Scientist: The target is 5-methyltetrahydrofolate:corrinoid/iron-sulfur protein co-methyltransferase from Eubacteriales, possibly just one domain: MEIIGELINTSRKLISEAVKKKDGQYIRNIAKLQQESGATYIDVNCGTFMQNEVETMEWLVDNVLQGCNLPLCIDSPNPLALDAGLGKSKNGRTMINSIK

The starting antibody Fv is: VH: QVQLTESGPGLVAPSQSLSITCTVSGFSLIAYNVHWVRQPPGKGLEWLVVIQYDGKEGYNSALKSRLSISKDNSKSQVFLKMNSLQTDDTAMYYCARGSYMDYWGQGTTLTVSS VL: DIELTQSPATLSVTPGDSVSLSCRASQSIYGYLHWYQQKSHESPRLLIKYADSLDSGIPSRFSGSGSGTDFTLSINSVETEDFGMYFCQQSDETPYTFGGGTKLEIK

Predicted complex (target, then binder):
């Protein structure tokens, strides 16, 4: 059974604030919490963040990968941000949501 | 593989202008910012200017009247121009990628001397 | 402009010592602080981005901490290749700025 953790989404106020402040520990803690709560995948979505989506996605993915050992689904309407998120994992731990 | 390479004149007389090109490979200029940073001999690093992925520019306040930056995304080139050179503009000039500058060129030396 | 003050200006240590380098910002820059190493005749090398994220390929003896105005780069058990200059840089707002540097040298 696949259970997707969807909390790391910049549409959420606390996530958006952590991204603006570059609070990596908060992101890592949320990734860990989702894994401990039974998620089998983590969705990472920065599509609502209005500036520098590529660097934002790189930072988010780096921190999520450090906070858990789950596979990640990279979710963005921006193909450059998708490429950046996919580039952070050599072991195929990242994939894209192609419906965007 | 990401690479940046600076190309400039080396030696320039006072009051003339500097033109330096940063040629990049392994990434797209529509995805990443590019910065110019200089370092006078034996001194620290001084940020000069950025051109962002979307074309917006930001300038060192003290140097703004003498600096301009532009890029050609299709040629993977970023261009720095600095007018009214003085001897204290003598430095190593670097280009670097991203707001946290994860890749730097090797730099090009500018000497301003008569 | 945001001023970054690095201290101390010089650290003299023996290989194997553990050290901490300080960078203090004149106003909050949240987590927008990056650390670089520069050896003689080389370009700067990114060590830590966004206060606490180790860049790919950087040894784990390097670590960063802090937020707001006070930031620290730590080196656990200094190795001979670690001697050189260390700079902090903020990217919270333009103009971006560098600290004045800390020289790490052999005692």
């Amino acid at each position: 059974m696949e259970i997707i953790g969807e909390l790391i989404n910049t549409s959420r106020k606390l996530i958006s604030e952590a991204v603006k402040k570059k609070d990596g520990q908060y992101i890592r803690n949320i990734a860990k919490l989702q894994q401990e709560s039974g998620a089998t995948y983590i969705d990472v979505n920065c599509g609502t963040f209005m500036q520098n989506e590529v660097e934002t996605m790189e930072w988010l993915v780096d921190n999520v990968l450090q906070g858990c050992n789950l596979p990640l689904c990279i979710d963005s309407p921006n193909p450059l941000a998708l490429d950046a998120g996919l580039g952070k994992s050599k072991n195929g731990r990242t994939m894209i949501n192609s419906i965007k | 593989q990401v690479q940046l390479t600076e190309s400039g004149p080396g030696l320039v007389a006072p009051s003339q202008s500097l033109s330096i090109t940063c040629t990049v490979s392994g990434f797209s200029l529509i995805a990443y910012n590019v910065h110019w940073v200089r370092q006078p001999p034996g001194k620290g690093l001084e940020w000069l200017v950025v051109i962002q992925y979307d074309g917006k520019e930001g300038y060192n306040s003290a140097l703004k009247s003498r600096l301009s930056i532009s890029k050609d995304n299709s040629k993977s080139q970023v261009f720095l121009k600095m007018n009214s050179l003085q001897t204290d503009d003598t430095a190593m000039y670097y280009c670097a990628r991203g707001s946290y500058m994860d890749y730097w060129g090797q730099g090009t030396t500018l000497t301003v001397s008569s | 402009d945001i001023e970054l003050t690095q201290s101390p200006a010089t650290l003299s240590v023996t290989p194997g010592d553990s050290v901490s380098l300080s960078c203090r910002a004149s106003q909050s820059i949240y987590g927008y602080l990056h650390w670089y190493q520069q050896k003689s005749h080389e370009s700067p090398r990114l060590l830590i981005k966004y206060a606490d994220s180790l860049d790919s390929g950087i040894p784990s003896r390097f670590s960063g901490s802090g937020s707001g105005t006070d930031f620290t780069l730590s080196i656990n058990s200094v190795e001979t290749e670690d001697f050189g200059m260390y700079f902090c840089q903020q990217s919270d707002e333009t103009p971006y700025t560098f600290g004045g540097g800390t020289k790490l040298e052999i005692k």

Where does it sit?

Colleague: On a mostly helical surface. The heavy chain faces the target's Glu55, Glu58 and Leu80, and the light chain its Lys20, Lys21, Lys22, Arg28 and Trp59. Numbering is sequential along each chain. All structures and binding effects here are computed, not measured.

Scientist: What does heavy Y32L + Y53H do?

Colleague: Predicted affinity decreases sharply. In CDR-H1, heavy Tyr32 packs against the target's Val54 and Glu58 and hydrogen-bonds to the latter, which leucine cannot do. In CDR-H2, Tyr53 holds the target's Asn52 through packing and a backbone hydrogen bond. The candidate has no reliable pose, and either substitution could be responsible.

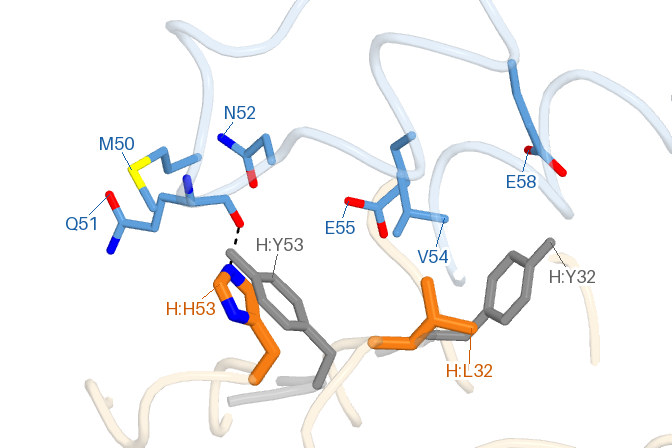
Heavy Y32L + Y53H near target Asn52, Val54 and Glu58, with old side chains gray, new ones orange and target residues blue. The close-ups each come from a single predicted structure, whose polar contacts are dashed; the text follows the consensus of the predictions, so the two can differ.

Scientist: And light Y30F + D52Q?

Colleague: Predicted affinity decreases steeply, and placement becomes uncertain. Light Tyr30, in CDR-L1, rests against the target's Lys21, as phenylalanine plausibly could. Light Asp52, in CDR-L2, forms a salt bridge with the target's Arg28, so losing that charge is the likelier cause.

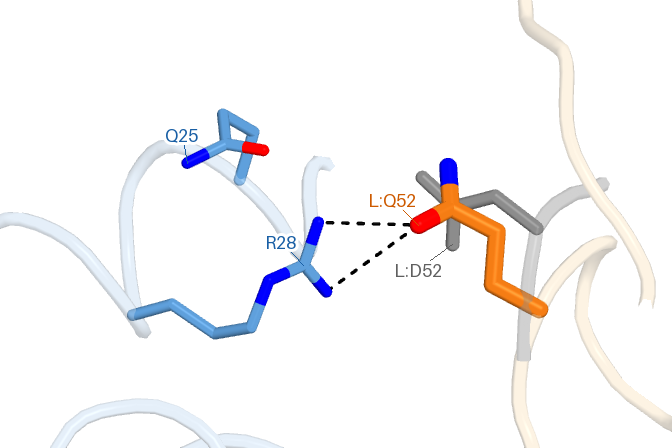
Light D52Q beside target Gln25 and Arg28.

Scientist: How about heavy Y53N + Y100W?

Colleague: Predicted affinity decreases. Heavy Asn53 loses tyrosine's hold on the target's Asn52. In CDR-H3, Trp100 lies against the target's Glu55, Glu58 and Trp59 but gives up tyrosine's hydrogen bond to Glu58. A new hydrogen bond from light Ser53 to the target's Asn63 apparently doesn't compensate.

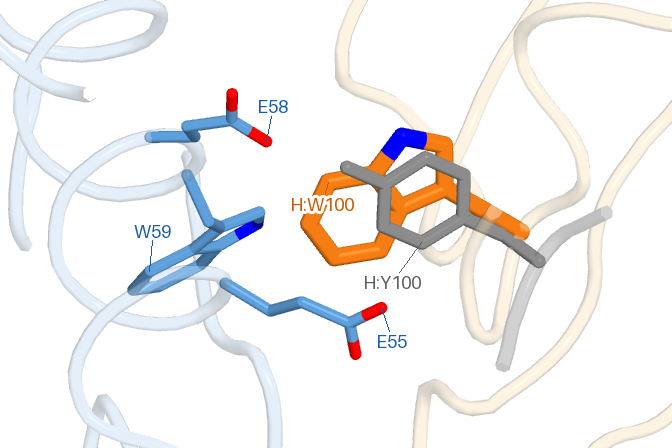
Heavy Y100W with target Glu55, Glu58 and Trp59.

Scientist: What about heavy Y100K + light Y30D?

Colleague: Predicted affinity increases, making this the parent sequence for what follows. Heavy Lys100 replaces the hydrogen bond to the target's Glu58 with a salt bridge, while light Asp30 keeps contact with the target's Lys21. Both charges complement their surroundings, which may outweigh heavy Ser99 losing its hydrogen bonds to the target's Glu55.

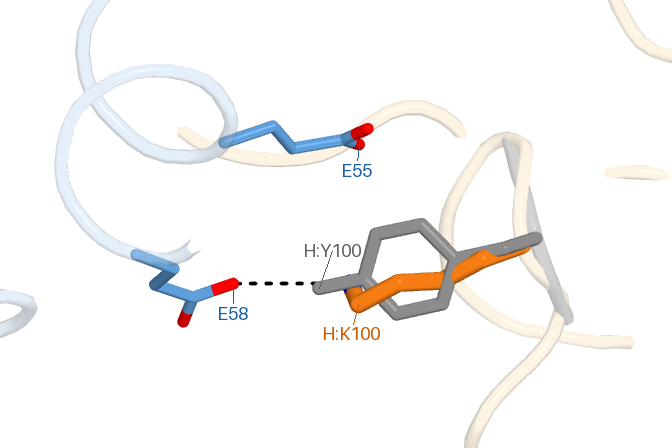
Heavy Y100K with target Glu55 and Glu58.

Scientist: From there, heavy I30W + light Y32E?

Colleague: There is a large decrease in predicted affinity, with no dependable pose. Heavy Ile30 sits against the target's Leu80, where tryptophan may be too bulky. Light Tyr32 packs against the target's Lys20 and Lys22 and hydrogen-bonds to both, and glutamate lacks its ring.

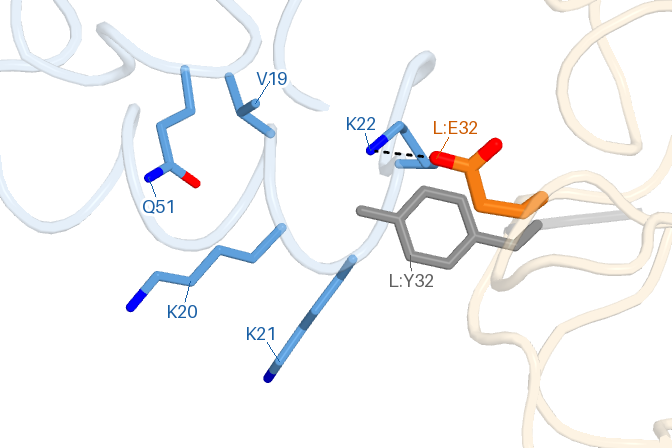
Light Y32E among target Lys20, Lys21 and Lys22.

Scientist: Suppose the pair is light D30E + Y32E?

Colleague: Again predicted affinity decreases greatly, and the pose is unresolved. Light Glu30 lengthens the side chain beside the target's Lys21, but the substitution shared with the previous candidate is Y32E. That suggests nearby lysines aren't enough to make an acid suit light position 32.

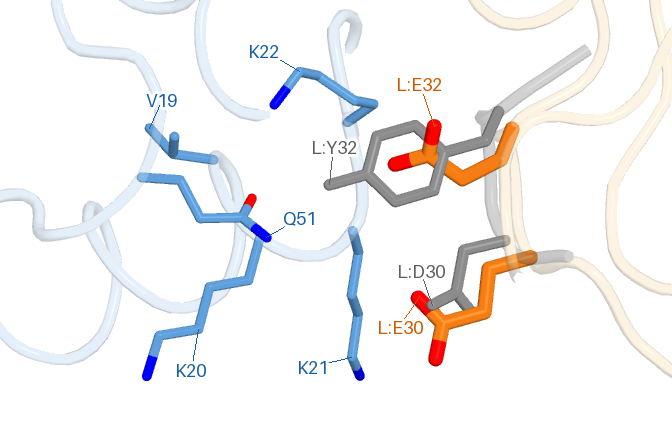
Light D30E + Y32E laid onto the parent's pose, near target Lys20, Lys21 and Lys22.

Scientist: What happens with light D30R + S56A?

Colleague: Predicted affinity decreases substantially. Light Arg30 still meets the target's Lys21 and adds a hydrogen bond to the Lys20 backbone, while light Ala56 loses only serine's faint contact with the target's Lys90. The contacts don't explain the drop, though positive charge beside lysines might.

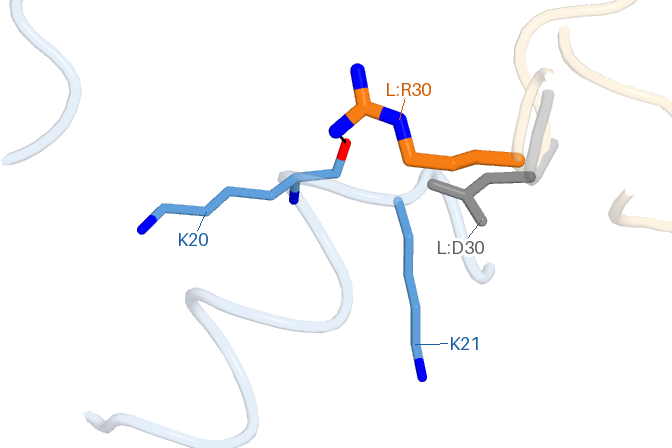
Light D30R beside target Lys20 and Lys21.

Scientist: And heavy I30L + light Y32H?

Colleague: Predicted affinity increases, and both substitutions join the parent sequence. Light His32 keeps a ring against the target's Lys22 and the hydrogen bond to the Lys20 backbone, but sheds tyrosine's other contacts. Heavy Leu30 only grazes the target's Leu80. These thinner contacts don't account for the gain.

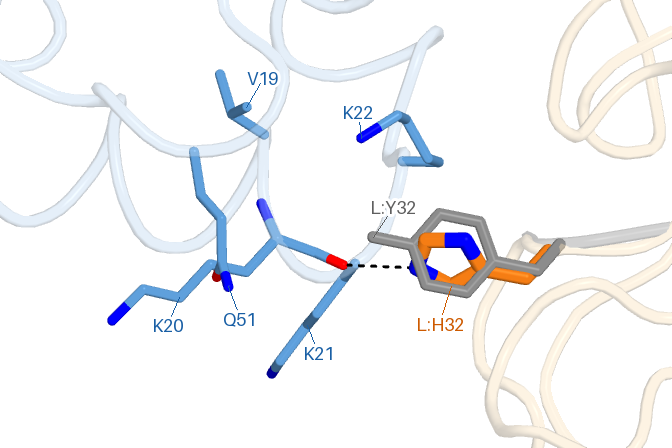
Light Y32H with target Lys20, Lys21 and Lys22.

Scientist: What does heavy S99V + light S53F give?

Colleague: A large increase in predicted affinity, so this becomes the parent sequence. Heavy Ser99 has by now regained its backbone hydrogen bond to the target's Glu55, and valine keeps it while adding packing. Light Ser53 only brushes the target, whereas phenylalanine lies against its Asp62, Asn63 and Gln66. Both probably fill underused space, though their shares can't be separated.

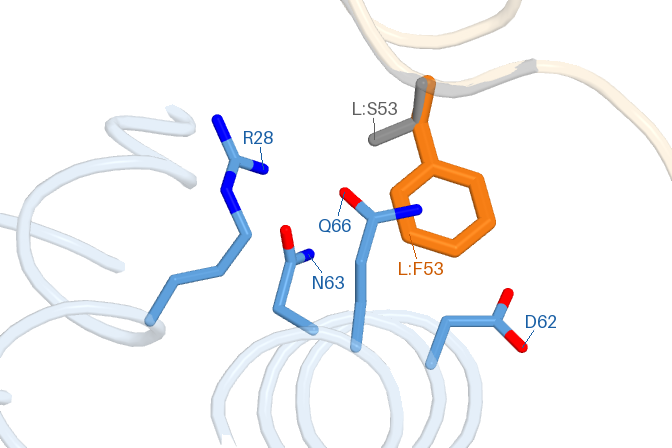
Light S53F with target Arg28, Asp62, Asn63 and Gln66.

Scientist: How does heavy Y32Q + light Y50I fare?

Colleague: Predicted affinity decreases markedly, and no clear pose emerges. Heavy Tyr32 covers the target's Val54, Glu55 and Glu58, and light Tyr50 lies against its Lys22 and Trp59. Neither replacement offers a broad, flat ring, which may be the problem.

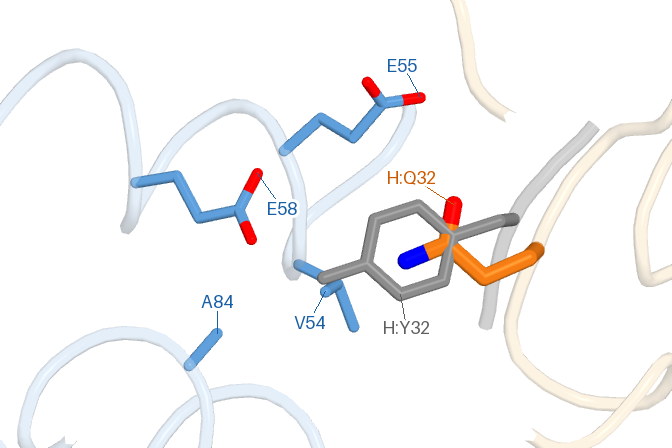
Heavy Y32Q laid onto the parent's pose, near target Val54, Glu55 and Glu58.

Scientist: And light D30E + Y50F?

Colleague: The decrease in predicted affinity is large, and placement is uncertain. The candidate only lengthens the acid beside the target's Lys21 and removes a hydroxyl near its Lys22 and Trp59. The parent's packing contacts don't reveal why that costs so much.

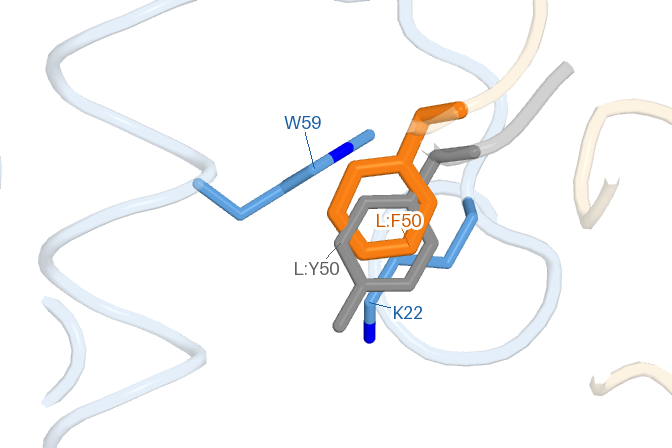
Light Y50F beside target Lys22 and Trp59.

Scientist: What about heavy Y32F + light D30N?

Colleague: Predicted affinity decreases strongly, although both residues keep their packing. Heavy Phe32 loses the hydrogen bond to the target's Glu58, and light Asn30 removes the negative charge beside its Lys21. Shape alone seems insufficient for at least one of them.

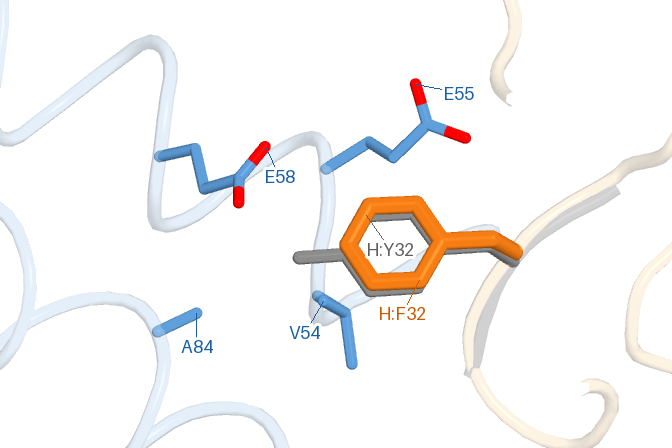
Heavy Y32F with target Val54, Glu55 and Glu58.

Scientist: Then heavy K100V + light F53Q?

Colleague: Predicted affinity decreases by a wide margin. Heavy Lys100 now bridges the target's Glu55 and Glu58, while valine makes no stable contact. Light Gln53 trades phenylalanine's packing for hydrogen bonds to the target's Trp59 and Asn63, which apparently can't offset the losses.

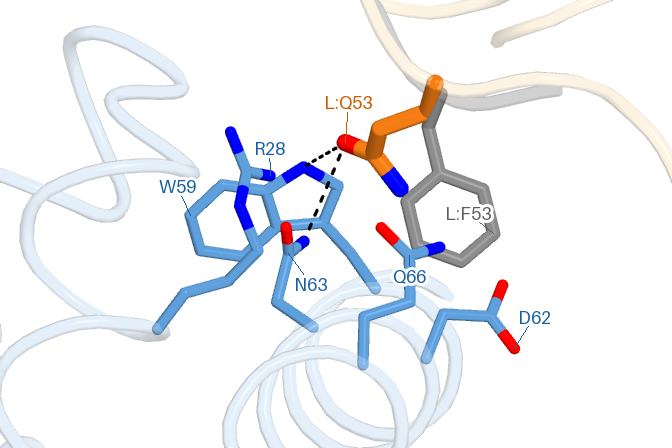
Light F53Q with target Trp59, Asp62, Asn63 and Gln66.

Scientist: What comes of light H32D + F53K?

Colleague: A steep decrease in predicted affinity, without a trustworthy pose. Light Asp32 removes the ring against the target's Lys22, echoing the glutamate candidates. Light Lys53 removes the ring against the target's Asp62, Asn63 and Gln66, and may also be repelled by its Arg28.

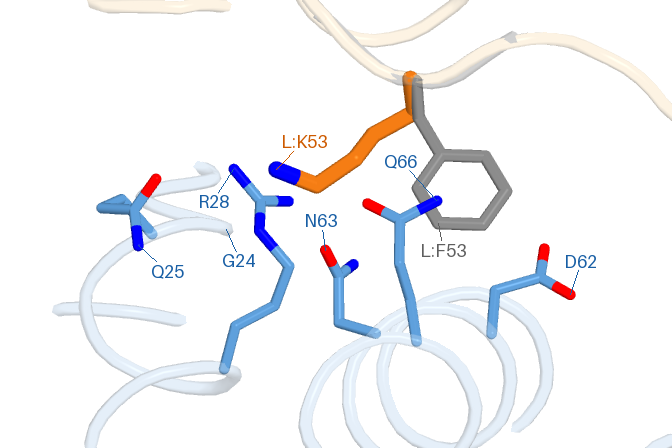
Light F53K laid onto the parent's pose, near target Arg28, Asp62, Asn63 and Gln66.

Scientist: And heavy A31H + light F53Y?

Colleague: Predicted affinity decreases considerably, and the pose is unsettled. Heavy Ala31 now sits against the target's Val54, where histidine may not fit. Light Tyr53 adds a hydroxyl to a ring already lying against the target. Crowding at either position is plausible.

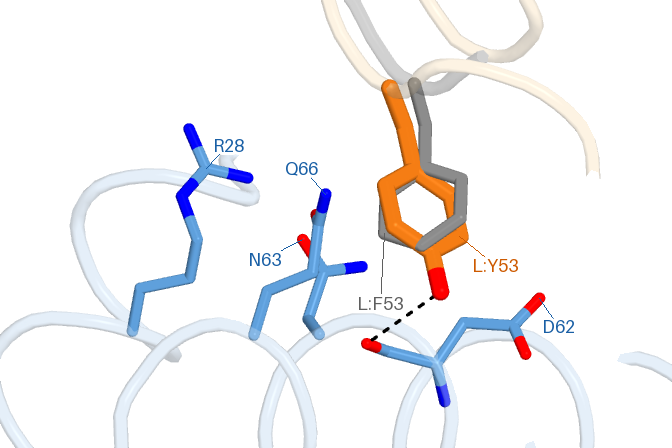
Light F53Y with target Asp62, Asn63 and Gln66.

Scientist: What about heavy L30Q + light D52V?

Colleague: Predicted affinity decreases sharply, with no credible placement. Heavy Leu30 has little contact with the target's Leu80 to lose, but light Val52 cannot form aspartate's salt bridge to the target's Arg28. As with D52Q, the missing charge is the main suspect.

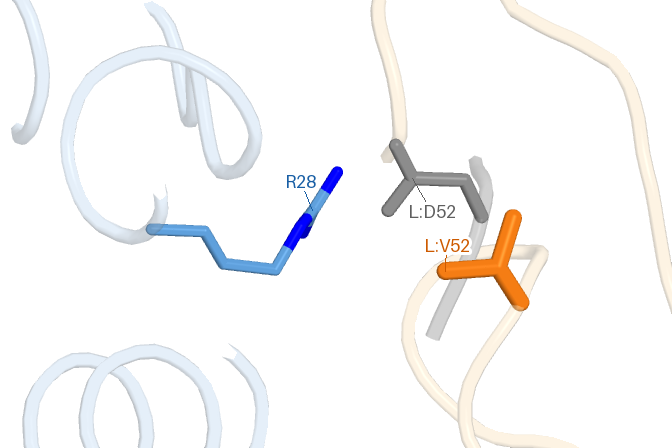
Light D52V beside target Arg28.

Scientist: Which design comes out best overall?

Colleague: The one carrying heavy I30L + S99V + Y100K and light Y30D + Y32H + S53F. Its modelled interface is confident, and predicted affinity increases greatly over the start. Its sequence is: VH: QVQLTESGPGLVAPSQSLSITCTVSGFSLLAYNVHWVRQPPGKGLEWLVVIQYDGKEGYNSALKSRLSISKDNSKSQVFLKMNSLQTDDTAMYYCARGVKMDYWGQGTTLTVSS VL: DIELTQSPATLSVTPGDSVSLSCRASQSIDGHLHWYQQKSHESPRLLIKYADFLDSGIPSRFSGSGSGTDFTLSINSVETEDFGMYFCQQSDETPYTFGGGTKLEIK

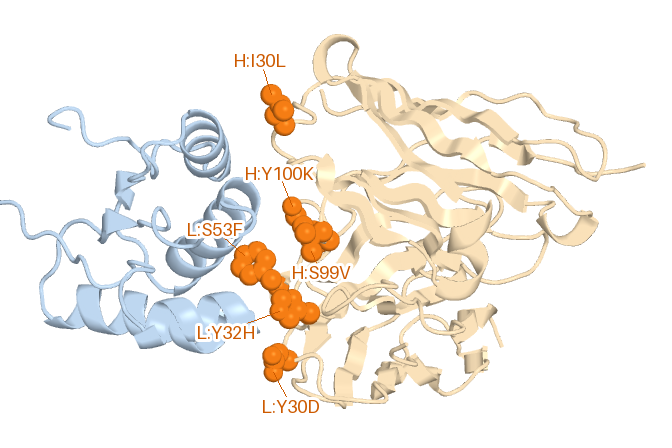
The final complex, with the target pale blue, the binder pale orange and side chains that differ from the start as orange spheres.

Scientist: So what does this target want from a binder?

Colleague: Substitutions come in pairs, so individual preferences are inferences. The predictions favor complementary charges: heavy Lys100 at the target's Glu55 and Glu58, light Asp52 at its Arg28, and light Asp30 near its Lys21. Light Lys49, in the framework and never varied, also pairs with the target's Asp62.

They favor rings too: heavy Tyr32, with its hydroxyl, at the target's Glu58, heavy Tyr53 at Asn52, light His32 and Tyr50 at Lys22, and light Phe53 across Asp62, Asn63 and Gln66. Compact nonpolar side chains appear to suit heavy positions 31 and 99.

The predictions argue against acids at light 32, arginine at light 30, neutral residues at light 52 and extra bulk at heavy 30 or 31. Even swaps between tyrosine and phenylalanine deserve caution, since every candidate containing one shows a large decrease in predicted affinity.